The target was a DUF4440 domain-containing protein: MNARFVNSWTTGWRRVDLATVLDLIADDAIFMVAGRPPFDKAAFAAASRDANAGGGPAPTIDGRYRIDELRVLGDWAYMRNFLEIEATPPGGETIRRSGHTLTIFRKADGRWRLVRDANLVTLAH

The starting binder was a nanobody, numbered sequentially along its chain: QVQLVETGGGLVQPGGSLRLSCAASGFTFEYYIAGWARQVPGKGLEWVSYIDSDGSSRYQDSVKGRFTISRDNAKSTVYLQMNSLKPEDTAVYYCATLGEFGFGFFYSFSWGQGTQVTVSS

The predicted pose of the binder on its target:
């Protein structure tokens, strides 16, 4: 896994459609978000469809992604990050969230895909 | 399929109270930030209050001490108890939800249809 892949992963989320995002996720992926039970790729896809189907004004999402550690171990890799997220509803106060993440990738069939994502992002203090 | 339905609006005299409710369906409500915004006549939307999944809450300064947000995750419902109402609280009140569904950057955001609150003698 090289620097171009990591850059596409961390910045591409902001500019790519759902189908492209889903292709970067392994079929057996598990997501762990603070305060929630673990969920799978099918649940992620369903939530993503529902988000795109909604009406009304949308919030502005801005984020900063700092890679603190990236290690490649054969066909496996892990990346440890710190995220700062600002979600601003129309006419509203910015909701600030931040926290660490740990993402595990697996290379299969010449492609790197996310397999595990541990997400400790919560309301900023 | 995602729905947010507000109820509890109405006409009330200054100093009175109202309790707004918002029933959510079509998603796993308990994992979402839920909140209230209002459309004041002749002005844009303004944020009133929100409550996270763990019950922690935030309030606009103009409503602190008068309004209380709460949630009942078993009923997929968020509430706004509005006390000591003033004419400037007159607005259409909208329920909203915000939930992350991946990687810190992907969010689902929804608004309800609104409920009118009128504070007038």
């Amino acid at each position: 896994m090289n620097a171009r892949f990591v850059n596409s992963w961390t910045t591409g989320w902001r500019r790519v459609d759902l189908a492209t995002v889903l292709d970067l996720i392994a079929d057996d992926a598990i997501f762990m978000v603070a305060g929630r039970p673990p969920f799978d790729k099918a649940a992620f896809a369903a939530a993503s469809r529902d988000a795109n189907a909604g009406g009304g004004p949308a919030p502005t999402i801005d984020g900063r992604y700092r890679i603190d550690e990236l290690r490649v171990l054969g066909d496996w890799a892990y990346m440890r990050n710190f995220l700062e997220i600002e979600a601003t509803p129309p006419g509203g106060e910015t909701i600030r969230r931040s926290g660490h993440t740990l993402t595990i990738f697996r290379k299969a069939d010449g492609r790197w895909r996310l397999v595990r994502d541990a997400n400790l992002v919560t309301l900023a203090h | 399929q995602v729905q947010l339905v507000e109820t509890g609006g109405g006409l009330v005299q200054p100093g009175g109270s109202l309790r707004l409710s918002c029933a959510a369906s079509g998603f796993t409500f308990e994992y979402y930030i839920a909140g209230w915004a209002r459309q004041v006549p002749g002005k844009g939307l303004e944020w009133v209050s929100y409550i996270d999944s763990d019950g922690s809450s935030r309030y606009q300064d103009s409503v602190k001490g008068r309004f209380t947000i709460s949630r009942d995750n078993a009923k997929s419902t968020v509430y706004l108890q509005m006390n000591s109402l003033k004419p400037e609280d007159t607005a259409v009140y909208y329920c909203a939800t915000l939930g992350e569904f991946g990687f810190g950057f992907f969010y689902s955001f929804s608004w309800g249809q609104g409920t009118q609150v009128t504070v007038s003698s």

All structures and effects on binding described here were computed predictions, not laboratory measurements.

## Candidate 1

The binder received serine in place of Tyr31 in CDR1, with tyrosine in place of Phe105 and leucine in place of Phe109 in CDR3. The modelled interaction became far weaker than the starting design's. Tyr31 had lain against the target's Arg36 and Pro37, Phe105 against its Tyr65, Leu83 and Ile85, and Phe109 against its Pro59. No reliable complex emerged. Burying a hydroxyl at position 105 may have been costly, as may losing the other rings.

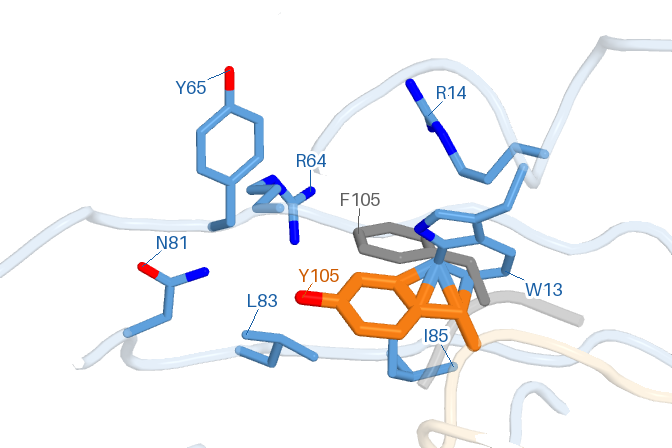
Tyrosine in place of Phe105 near the target's Tyr65, Leu83 and Ile85, with the old side chain gray, the new orange and target residues blue. Throughout, dashed lines are the polar contacts of just the one model drawn; some don't hold up in repeat predictions, and the text doesn't count them.

## Candidate 2

Lysine in place of Ile33 in CDR1, plus tyrosine in place of Phe101 and phenylalanine in place of Gly104 in CDR3, was expected to reduce affinity sharply. Ile33 had touched the target's Ile95, and Phe101 the helix carrying its Phe44 and Ala47. The new pose was uncertain, but a charge beside a hydrocarbon surface and a crowded loop were plausible problems.

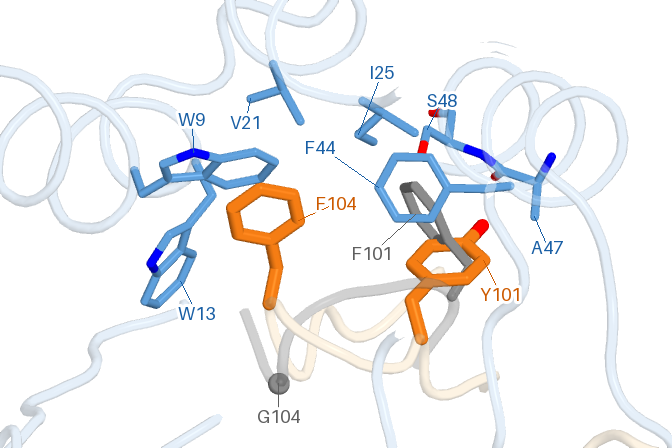
Tyrosine in place of Phe101 and phenylalanine in place of Gly104, with the target's Trp13, Phe44 and Ala47.

## Candidate 3

With lysine in place of Arg58 in CDR2, and leucine in place of Phe103 and methionine in place of Phe109 in CDR3, the binder ranked higher and became the running best. Leu103 still occupied the target pocket formed by Trp9, Phe31, Phe44 and Asp117, though it gave up the ring's packing against Trp13, Ile25 and Leu114. Met109 kept the target's Pro59 and added its Pro89 and Pro90, perhaps because a flexible chain could follow that surface. Lys58 found no lasting partner, and the binder's Val2 left the target's Asp50. No change could be credited alone.

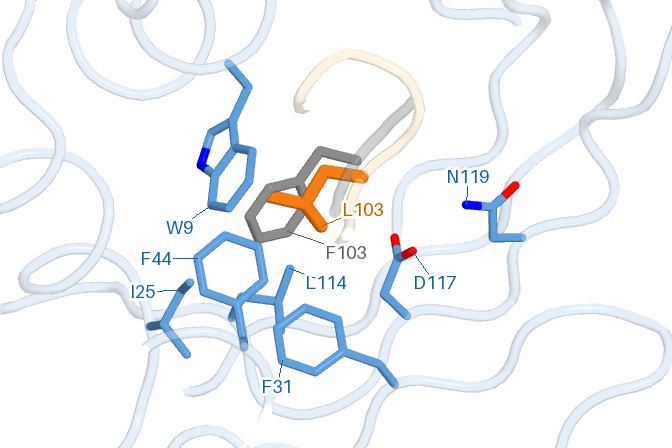
Leucine in place of Phe103, among the target's Trp9, Phe31, Phe44 and Asp117.

## Candidate 4

Valine in place of Ile33 and valine in place of Tyr50, in CDR1 and CDR2, were together predicted to be very harmful. Both original residues had rested on the target's Ile95. Shorter side chains may have left it uncovered, although the binder could not be placed with confidence.

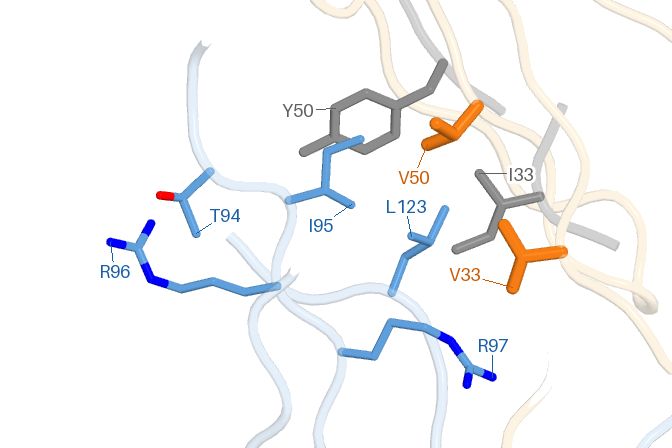
Valine in place of both Ile33 and Tyr50, near the target's Ile95 and Leu123.

## Candidate 5

Next came asparagine in place of Ser56 in CDR2 and tryptophan in place of Phe105, which ranked far below the running best. Ser56 had only grazed the target's Leu123, whereas Phe105 had nestled among its Trp13, Gly63, Tyr65, Leu83 and Ile85. The indole was possibly too large for that space, but no dependable pose was available to show it.

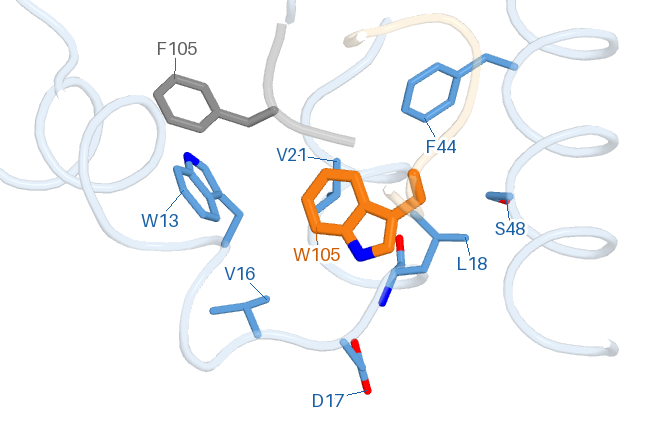
Tryptophan in place of Phe105, overlaid on the earlier design's pose, with the target's Trp13, Val16 and Val21.

## Candidate 6

Leucine in place of Gly102, paired with tyrosine in place of Phe105, greatly weakened the modelled interaction and left its geometry unresolved. Gly102 had sat just within reach of the target's Phe44, where a side chain might clash or distort CDR3. Tyrosine again brought a hydroxyl to a largely nonpolar site, though again its own effect was not isolated.

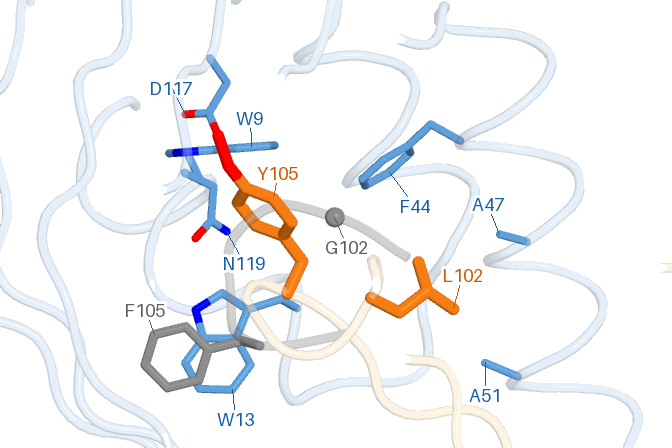
Leucine in place of Gly102 and tyrosine in place of Phe105, with the target's Trp13, Phe44 and Asn119.

## Candidate 7

This candidate carried asparagine in place of Tyr31 and, early in CDR3, glutamate in place of Leu98. Predicted affinity fell steeply. Tyr31 had covered the target's Arg36 and Pro37, and Leu98 its Pro59. Proline rings favor aromatic or aliphatic neighbors, so polar replacements probably suited them poorly, though the new contacts could not be established.

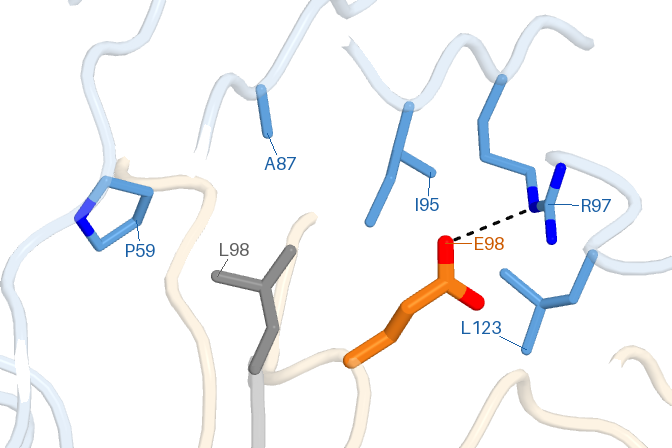
Glutamate in place of Leu98, near the target's Pro59, Ile95 and Arg97.

## Candidate 8

Tryptophan in place of Asp52 in CDR2 and methionine in place of Phe105 were expected to enhance affinity, and both entered the running best. Trp52 met the target's Leu123 as aspartate had, but offered more nonpolar surface. Met105 retained the target's Trp13, Gly63 and Ile85 while trading its Tyr65 and Leu83 for Arg14, Val16, Ile61 and Asp62, suggesting that a pliable chain reached places a ring could not. Either change may have driven the gain.

In the binder's framework, Leu45 gained the target's Pro90 and Trp47 shifted from its Pro89 to Glu93. The binder's Tyr50 stopped packing against the target's Ile95.

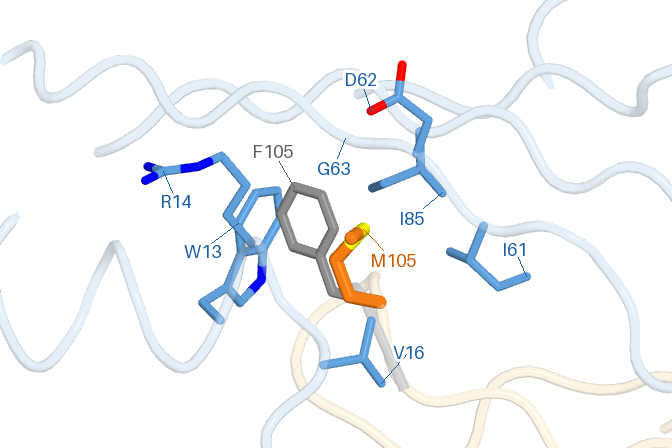
Methionine in place of Phe105, among the target's Trp13, Val16, Ile61 and Ile85.

## Candidate 9

The binder ranked much lower with glutamate in place of Leu98 and serine in place of Leu103. Leu98 had by now only brushed the target, but Leu103 had filled the pocket by its Trp9, Phe31 and Phe44. Small, polar serine would probably leave that pocket unfilled, although the prediction gave no trustworthy arrangement.

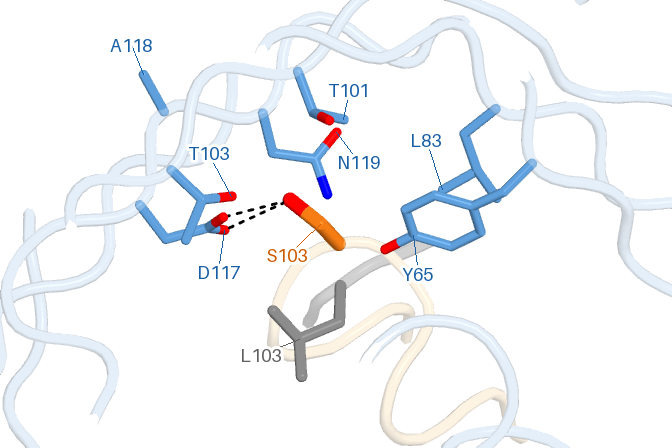
Serine in place of Leu103, with the target's Leu83, Asp117 and Asn119.

## Candidate 10

Tryptophan in place of Phe101 and phenylalanine in place of Tyr107, both in CDR3, were predicted to be severely harmful, and no clear pose remained. Phe101 had leaned on the target's Phe44, Ala47 and Ser48, where a larger ring might not fit. Tyr107 had packed against the target's Ile61, Ile85 and Ala87 while hydrogen bonding to its Arg97. Removing the hydroxyl probably sacrificed that bond.

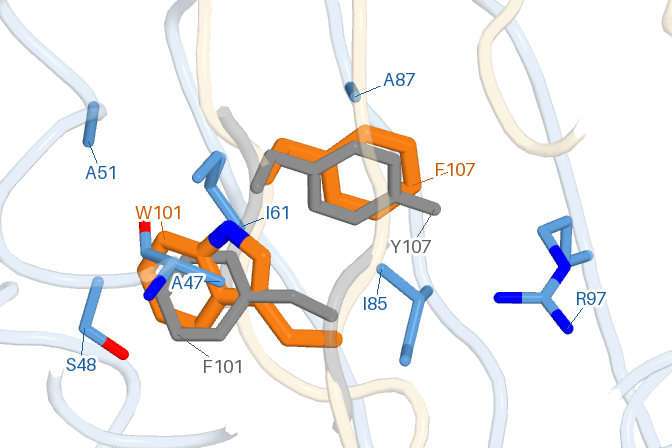
Tryptophan in place of Phe101 and phenylalanine in place of Tyr107, with the target's Ala47, Ile61 and Arg97.

## Candidate 11

When CDR3 took aspartate in place of Gly104 and leucine in place of Ser110, expected affinity dropped far below that of the running best. Gly104 had lightly touched the target's Ile85, Arg97 and Asn119, and Ser110 its Ala53. Such faint contacts did not explain the loss, and the new ones were uncertain. The loop may have needed glycine's small size or backbone freedom.

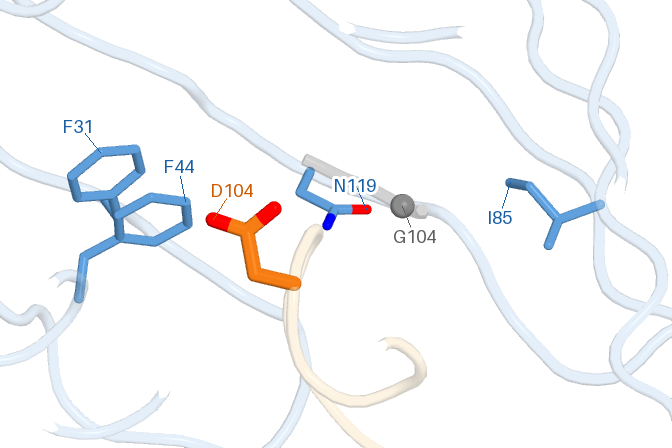
Aspartate in place of Gly104, overlaid on the earlier design's pose, near the target's Phe31, Ile85 and Asn119.

## Candidate 12

Asparagine in place of Met105, serine in place of Tyr107 and lysine in place of Ser108 made the modelled interaction much weaker. Met105 and Tyr107 had shared the target's Ile61 and Ile85, while Ser108 had adjoined its Ala51. The binder no longer docked convincingly, plausibly because this stretch of CDR3 had lost so much hydrophobic surface.

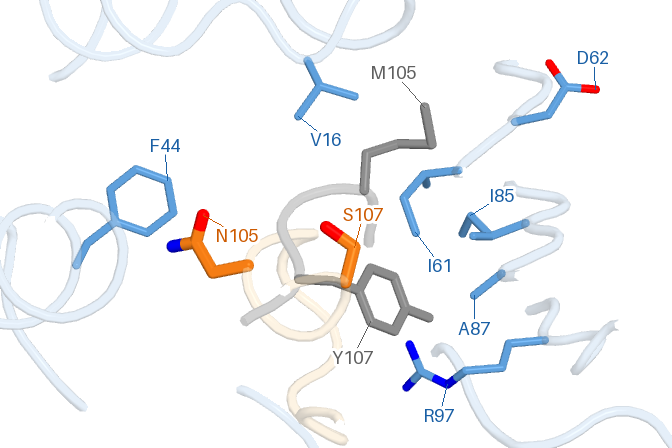
Asparagine in place of Met105 and serine in place of Tyr107, overlaid on the earlier design's pose, with the target's Ile61, Ile85 and Arg97.

## Candidate 13

Aspartate in place of Gly102 was combined with histidine in place of Tyr107, and the candidate ranked far lower, without a settled pose. Gly102 had skimmed the target's Val33, Phe44 and Asn119, a mostly nonpolar setting likely to disfavor a carboxylate. Histidine, being shorter than tyrosine, may have failed to span the target's Ile61 and Arg97.

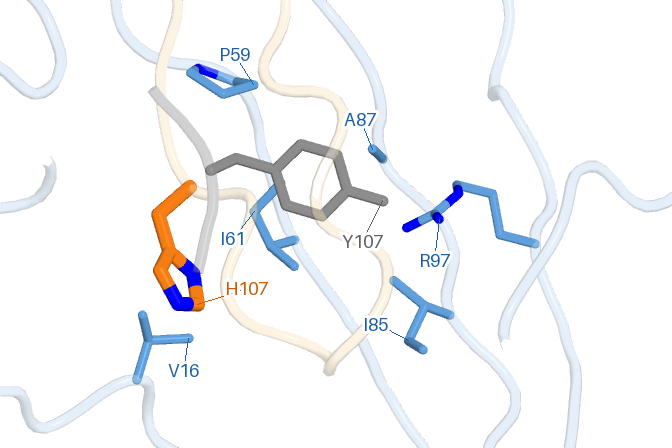
Histidine in place of Tyr107, overlaid on the earlier design's pose, near the target's Ile61, Ile85 and Arg97.

## Candidate 14

Lysine in place of Leu103 and histidine in place of Ser110 were expected to reduce affinity greatly. Lys103 formed a salt bridge with the target's Asp117 and a hydrogen bond with its Thr103, but lost leucine's packing against the aromatic pocket and the backbone hydrogen bond to the target's Trp13. His110 scarcely reached the target's Asp50. The binder's Ile33 and Tyr50 gained contact with the target's Ile95, while the binder's Glu100 lost its hydrogen bond to the target's Asn119. The salt bridge apparently could not repay the lost packing and the cost of stripping water from a charge.

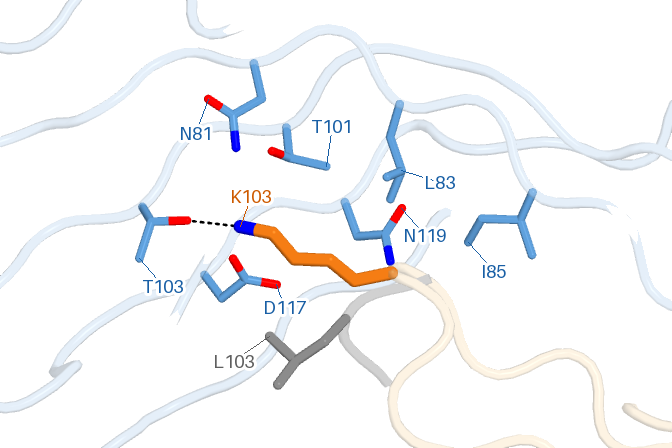
Lysine in place of Leu103, with the target's Thr103, Asp117 and Asn119.

## Candidate 15

Tryptophan in place of Tyr31 and asparagine in place of Phe101 were jointly predicted to be helpful, and both were kept. Trp31 preserved aromatic packing against the target's Arg36 and Pro37. Asn101 gave up the target's Phe44 but stayed against Ala47, hydrogen bonding to that residue's backbone and to neighboring Ser48. Polar groups on this helix may have suited an amide better than a ring. The binder's Phe106 also gained the target's Asp17, and its Met109 made a backbone-to-backbone hydrogen bond with the target's Ala51.

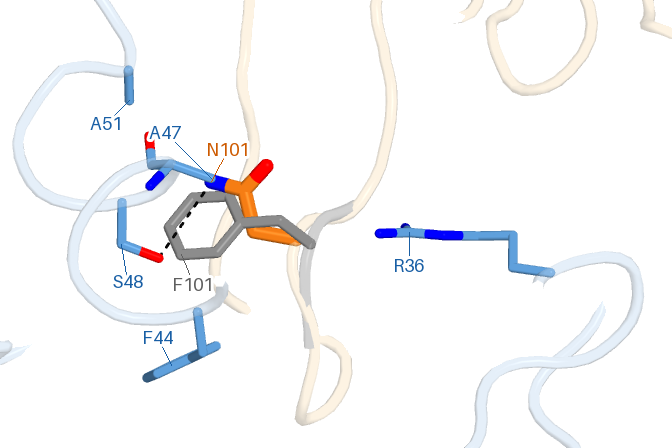
Asparagine in place of Phe101, beside the target's Phe44, Ala47 and Ser48.

## What the predictions favored

Candidate 15, which also carried the changes from candidates 3 and 8, was the overall best and ranked far above the start: QVQLVETGGGLVQPGGSLRLSCAASGFTFEWYIAGWARQVPGKGLEWVSYIWSDGSSKYQDSVKGRFTISRDNAKSTVYLQMNSLKPEDTAVYYCATLGENGLGMFYSMSWGQGTQVTVSS

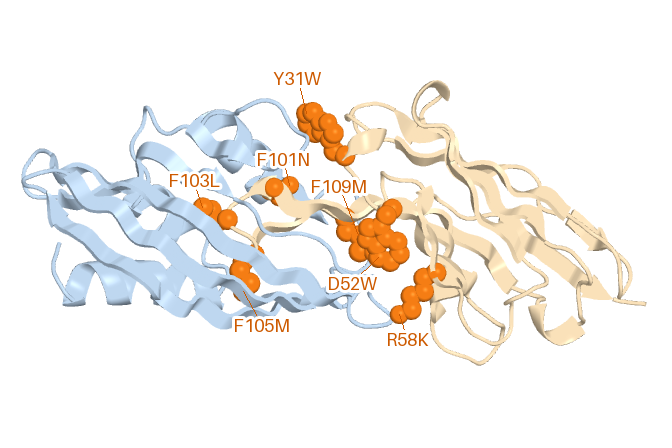
The whole final complex, with the target pale blue, the binder pale orange and side chains that differ from the start as orange spheres.

The predictions favored a largely hydrophobic CDR3: leucine at 103 in the target's aromatic pocket, flexible methionine at 105 by its Trp13 and Ile85, phenylalanine at 106 by its Val21, and methionine at 109 along its prolines. Polar links came from the binder's Glu100 and Tyr107 to the target's Arg97, and from Asn101 to the target's Ala47 and Ser48. Around this core, the binder's Trp31, Ile33 and Trp52 covered nonpolar patches, Tyr50 and Lys58 engaged the target's Glu93, and framework Leu45, Trp47 and Trp111 gathered at the target's Pro90.

Changes always came in groups, so lessons about single positions remained inferences. The predictions argued against replacing the binder's Gly102, Gly104 or Tyr107, against rings larger than phenylalanine's at 101 or 105, against shortening Ile33 and Tyr50, and against small polar or charged side chains at 31, 98, 103 or 105, even where a salt bridge could form.